Client: My starting design is an antibody Fv against YffB, a protein from Pseudomonadota.

Target: MSVTLYGIKNCSTMKKAFDWCEERGIEYAFHDYQKLGVPRERLVLWCQAVGWKTLVNTKGTTYRKLSPEQQEITTQSKAVALMLEYPSLIKRPVVEAEGQLLVGFDPALFASFVK

Starting design: VH: EVQLVESGGGLIQPGGSLRLSCVVSGFTSDLYFESWIRQAPGKGLEWVSVIPLIRNINYADSVKGRFTISRDSSQNTLYLQMNSLRAEDTAVYYCARLTAANIAWGQGTLVTVSS VL: DIQMTQSPSPLSASVGDRVTITCQASQDIYITLNWYQQKPGKAPKLLIHDATSLQAGVPSRFSGSGSGTDFTFTISSLQPEDIATYYCQQGDSNPWTFGGGTKVEIK

How does it sit?

Consultant: The structures and changes in binding described here are all predictions, not measurements. Numbering runs sequentially along each chain. Heavy L31, F33 and L98 rest on target L45, and heavy F33 and P52 on target A49, both in a helix. Heavy D30 forms a salt bridge with target R42, heavy Y32 meets target loop residue G99, and heavy I54 reaches target F113. Each design is built on and compared with the incumbent, the best so far.

Client: What happens with heavy L31N, P52N, N56Y and A100L?

Consultant: That design comes out behind in the prediction. It has no reliable placement, so its contacts are unknown. Heavy L31 and P52 lay against target L45 and A49, while heavy N56 and A100 did little. Polar asparagines may suit that nonpolar surface poorly, but no mutation is isolated.

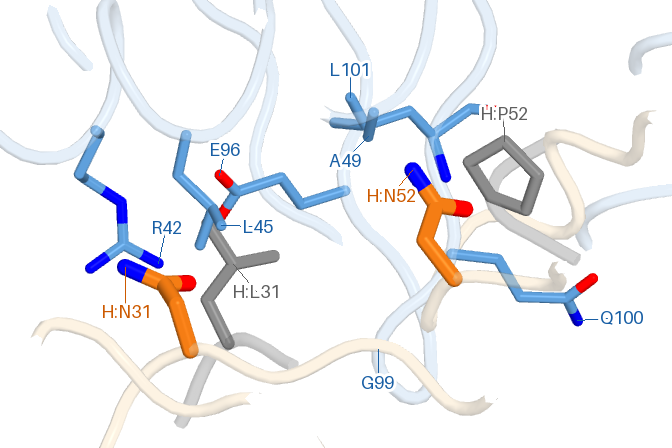
Heavy L31N and P52N overlaid on the earlier pose near target L45 and A49, with old side chains gray, new ones orange and target residues blue. Only one of the repeated predictions is pictured each time, with dashes for its possible hydrogen bonds; only those that persist from model to model count as bonds in the text.

Client: And heavy Y32S with light Y30R and N94Y?

Consultant: A predicted loss, again without a trustworthy pose. Heavy Y32 covered target G99, light Y30 grazed target R40 and S77, and light N94 brushed target Q48. An arginine near target R40 might be repelled, though that is conjecture.

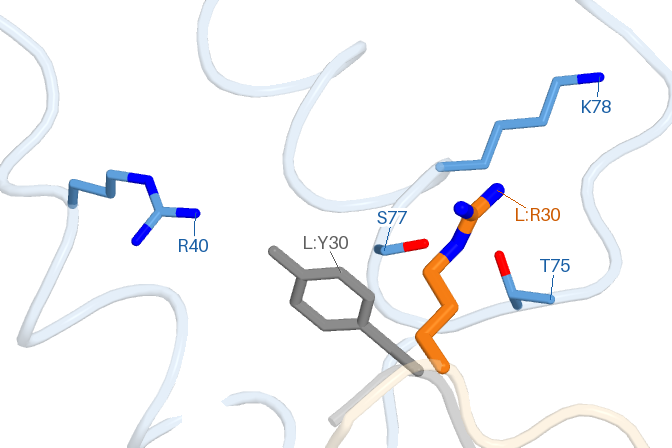
Light Y30R overlaid on the earlier pose near target R40 and S77.

Client: How about heavy P52L and light Y30D?

Consultant: This pair comes out ahead in the prediction and becomes the incumbent. Heavy L52 keeps proline's contact with target A49. Light D30 sits against target T75 and hydrogen-bonds to target S77, whose hydroxyl is a natural partner for a carboxylate. The pose shifts: light D92 bonds to the backbone of target Q76, and heavy L98 loosens from target L45. The new bonds plausibly help, but neither mutation earns sole credit.

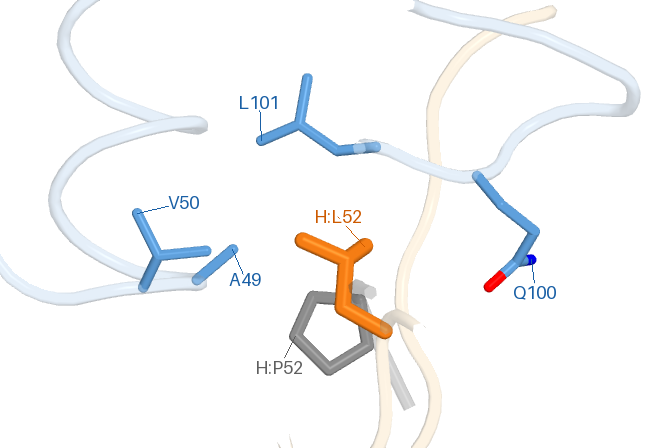
Heavy P52L beside target A49, V50, Q100 and L101.

Client: What about heavy Y32R with light D28E and T32S?

Consultant: The prediction puts it behind. Heavy position 32 now has no stable contact with either residue, and the longer light E28 only skims target T75, where aspartate sat snugly. In a shifted pose, heavy L53 meets target A49, and light S32 gains a hydrogen bond to target S77 while light D30 loses its own. That exchange apparently does not make up for the other changes.

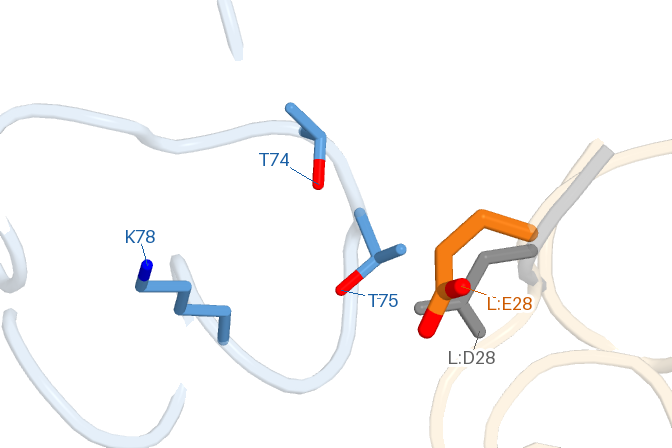
Light D28E near target T74, T75 and K78.

Client: Heavy L31Q together with T99S?

Consultant: The predicted loss is large, and the placement is uncertain. Heavy L31 nestled against target R42, L45 and E96, whereas heavy T99 hardly met target L45. I suspect the polar replacement of leucine matters more, given how much more that residue touched.

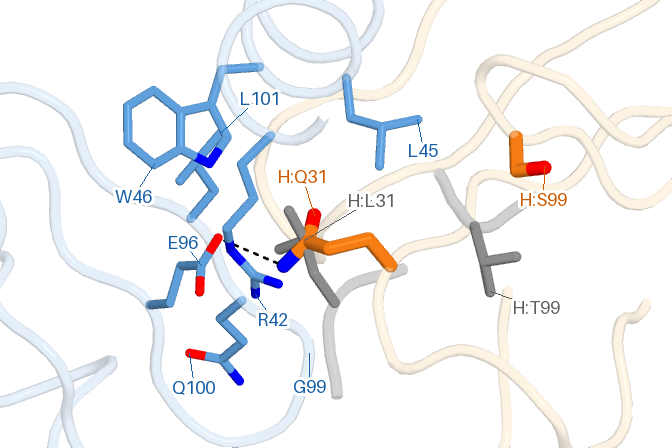
Heavy L31Q and T99S with target R42, L45, W46 and E96.

Client: What does heavy L53G do alone?

Consultant: It brings a predicted gain and is carried forward. Leucine only brushed target Q100 and L101; glycine forms a backbone-to-backbone hydrogen bond with target G99. Removing the side chain probably lets the two loops approach. The design advances even though light D30 loses its bond to target S77.

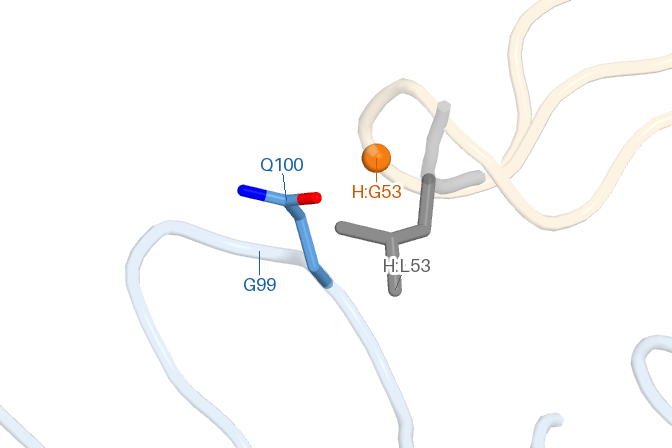
Heavy L53G near target G99 and Q100, with the old binder overlaid on the new pose.

Client: Suppose we combine heavy L31F, F33Y and N58H?

Consultant: That comes out far behind in the prediction, with no dependable pose. Heavy L31 contacted target R42, L45 and E96, heavy F33 covered target L45, Q48 and A49, and heavy N58 grazed target Q48. Enlarging two residues beside the same helix might crowd it, but the cause is unresolved.

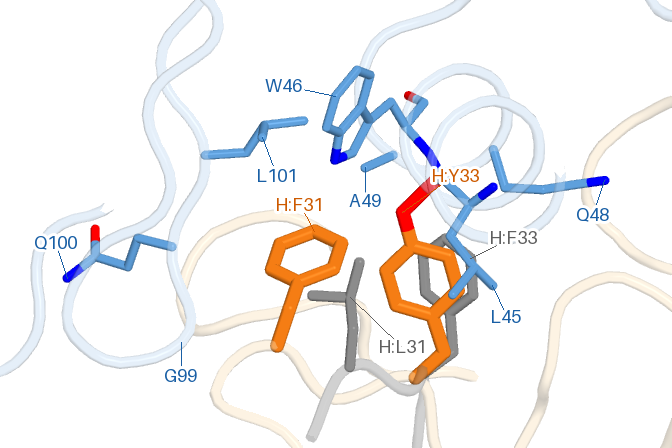
Heavy L31F and F33Y with target L45, W46, Q48 and A49.

Client: And light D28E, D92N and W96I?

Consultant: Together they give a predicted loss. Light position 28 trades a faint contact with target T75 for one with target S77. Light N92 adds hydrogen bonds to target Q76 and S77, but light I96 lacks tryptophan's contact with target Q48. Losing that broad ring may outweigh the added bonds.

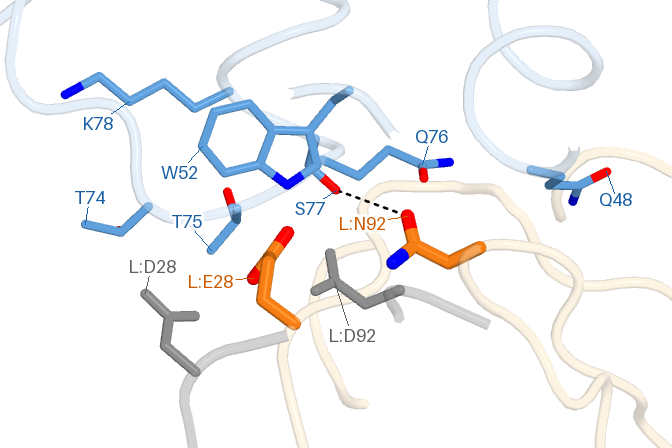
Light D92N and D28E near target T75, Q76 and S77.

Client: How does heavy G53F fare?

Consultant: It falls behind in the prediction. The ring touches target G99, but glycine's backbone bond to that residue disappears, as does heavy L31's contact with target E96. With glycine outdoing both leucine and phenylalanine, bulk here seems to hold the loops apart.

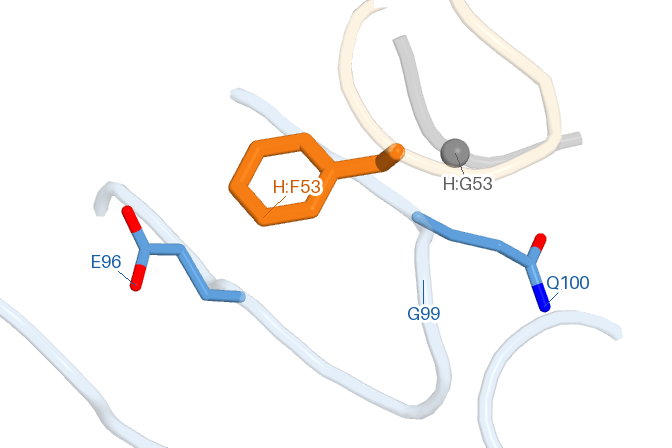
Heavy G53F beside target E96, G99 and Q100.

Client: What of heavy D30T, L31F and F33I with light T32Q?

Consultant: A predicted gain makes this the incumbent. Heavy T30 gives up the salt bridge to target R42, but touches target S2 and hydrogen-bonds to target E96 and the backbone of G99. Heavy F31 spreads across target L45, W46, A49, E96, Q100 and L101, a largely nonpolar patch suited to a ring. Heavy I33 retains target L45 and A49, and light Q32 bonds to target Q76, where threonine had no stable contact.

As the pose shifts, heavy Y32 and I54 regain target G99 and F113, heavy N56 bonds to the backbone of target A49, and light N94 and W96 release target Q48. Heavy L31F fared badly alongside F33Y and N58H, so perhaps it needs a smaller neighbour; the mutations are not separated.

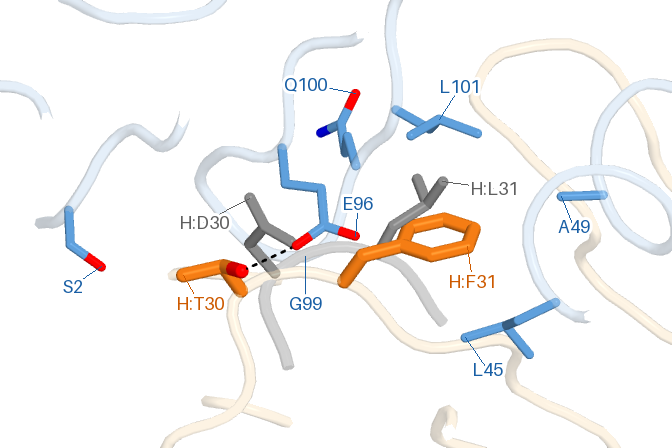
Heavy L31F and D30T near target L45, E96 and G99, with the old binder overlaid on the new pose.

Client: What if we make light Q32N?

Consultant: The result is a large predicted loss. Glutamine lay against target Q76 and hydrogen-bonded to it; asparagine merely skims target V44 and Q76. Light I31 also leaves target S77, and light D50 loses its salt bridge to target R40. The same amide on a shorter side chain apparently cannot reach.

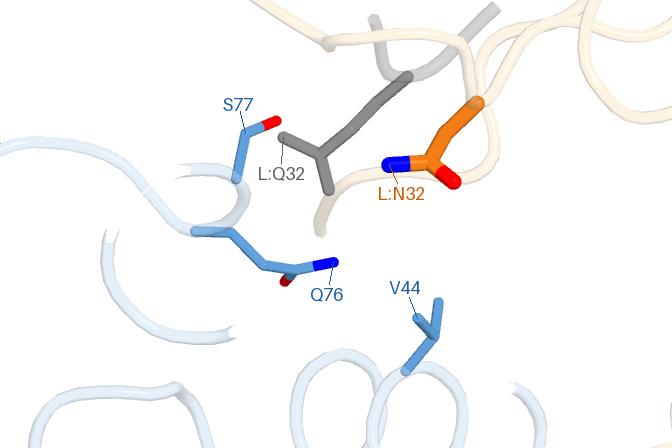
Light Q32N with target V44, Q76 and S77.

Client: Heavy I33L plus light D30S?

Consultant: It comes out well behind in the prediction. Heavy L33 still meets target L45 and A49. Light D30 in the incumbent touches target T75 and bonds to both the side chain and backbone of target S77; serine keeps just a backbone bond. The pose moves, and heavy T30 loses its bonds to target E96 and G99. New light-chain contacts with target R40, V44 and Q48 seem insufficient compensation.

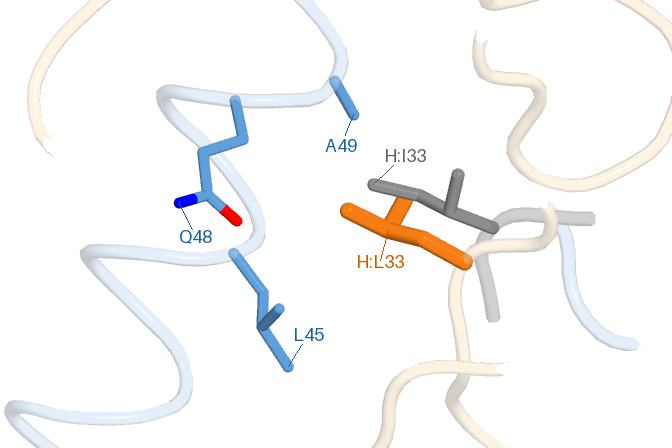
Heavy I33L beside target L45, Q48 and A49.

Client: What happens with heavy G53A, L98Q and A101G?

Consultant: They come out ahead in the prediction, and all are kept. Heavy Q98 lies along target L45, which leucine only grazed, and its amide bonds to target Q48. Heavy G53 had by now lost steady contact; alanine stays small and lightly touches target A49, V50, Q100 and L101. Heavy G101 brushes target E41. Heavy framework residues R71 and S73 gain bonds to the backbones of target G99 and E98, respectively, while heavy I54 leaves target F113. Glutamine's mixed chemistry looks useful, though it is not tested alone.

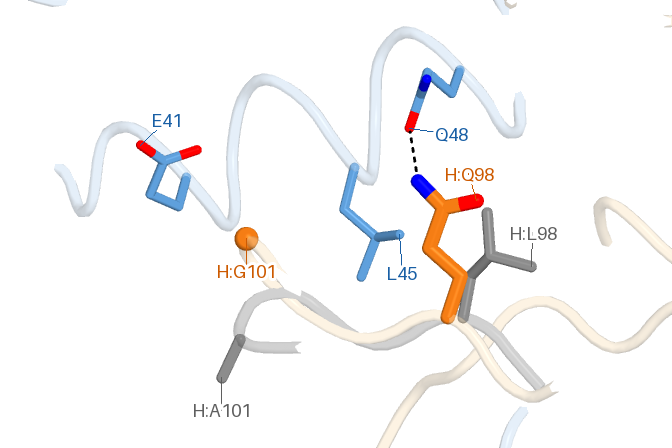
Heavy L98Q and A101G near target E41, L45 and Q48.

Client: And heavy F31N?

Consultant: That causes a large predicted loss and leaves no credible pose. Phenylalanine spanned target L45, W46, A49, E96 and G99 through L101. A small polar amide presumably cannot cover that surface, consistent with the earlier asparagine and glutamine designs.

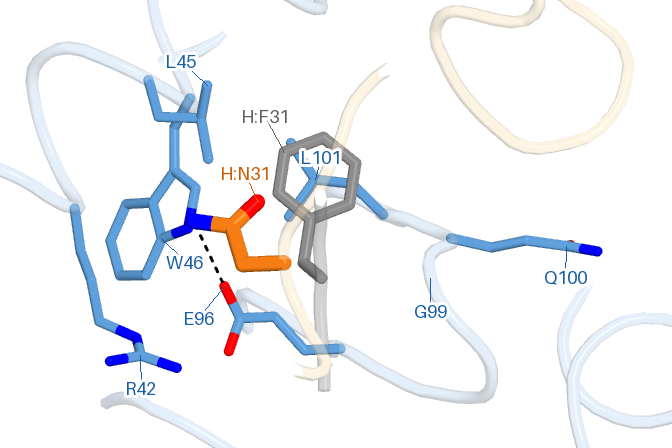
Heavy F31N with target L45, W46, E96 and L101.

Client: How about heavy L52W and T99M with light D30T?

Consultant: The prediction places it far behind. Heavy W52 adds target Q48 to its contact with A49, and heavy M99 remains marginal at target L45. Light T30 touches target S77 without aspartate's hydrogen bonds. Heavy S29 loses its bond to target R42, and light I31 and Q32 loosen from target S77 and Q76. As with serine, losing the carboxylate may contribute.

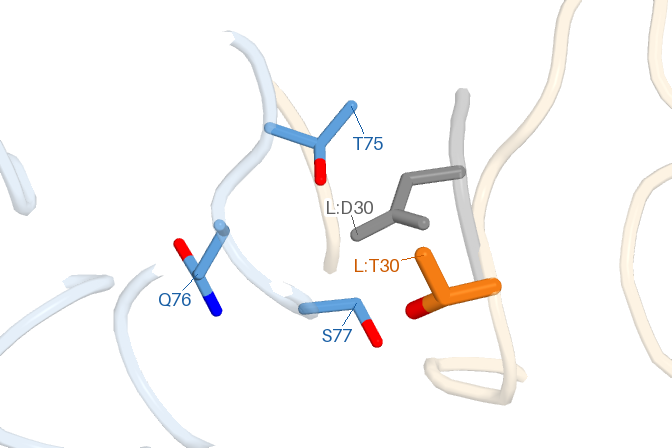
Light D30T near target T75, Q76 and S77.

Client: What about heavy Y32P and I33T?

Consultant: The predicted loss is large, with no reliable placement. Heavy Y32 rested on target G99, and heavy I33 on target L45, Q48 and A49. Proline could distort the loop and threonine offers less nonpolar surface, so either might be responsible.

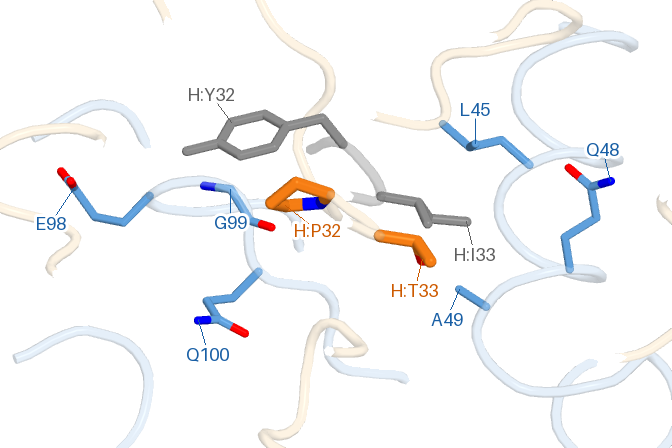
Heavy I33T and Y32P overlaid on the earlier pose near target L45, A49 and G99.

Client: Which design is best overall?

Consultant: The incumbent carrying heavy D30T, L31F, F33I, P52L, L53A, L98Q and A101G, with light Y30D and T32Q. It comes out far ahead of the start in the prediction, with a confidently modelled interface.

Its sequence: VH: EVQLVESGGGLIQPGGSLRLSCVVSGFTSTFYIESWIRQAPGKGLEWVSVILAIRNINYADSVKGRFTISRDSSQNTLYLQMNSLRAEDTAVYYCARQTAGNIAWGQGTLVTVSS VL: DIQMTQSPSPLSASVGDRVTITCQASQDIDIQLNWYQQKPGKAPKLLIHDATSLQAGVPSRFSGSGSGTDFTFTISSLQPEDIATYYCQQGDSNPWTFGGGTKVEIK

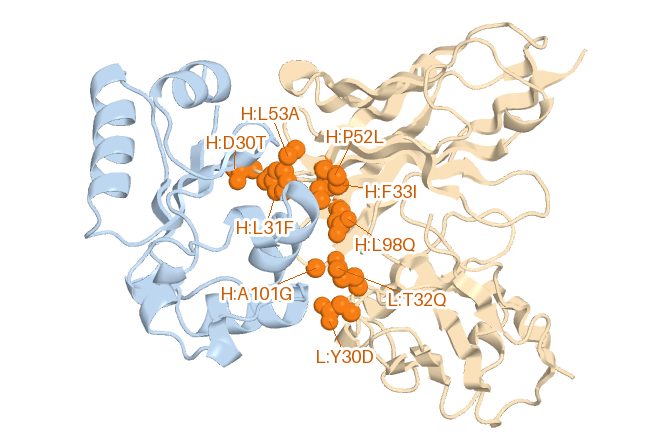
The final complex, with the target pale blue, the binder pale orange and side chains that differ from the start as orange spheres.

Client: So what does this target want from a binder?

Consultant: The predictions favor nonpolar cover around target L45 and A49: phenylalanine at heavy 31, isoleucine at heavy 33 and leucine at heavy 52. Around that core they favor hydrogen bonds, from heavy T30 to target E96 and G99, heavy Q98 to target Q48, light D30 to target S77, and light Q32 to target Q76. Heavy 53 does best small.

Single mutations give the clearest warnings: avoid asparagine at heavy 31, bulk at heavy 53 and a shorter amide at light 32. Less certainly, since those mutations came in groups, the predictions favor keeping the carboxylate at light 30 and avoiding proline at heavy 32 or hydroxyl-bearing residues at heavy 33.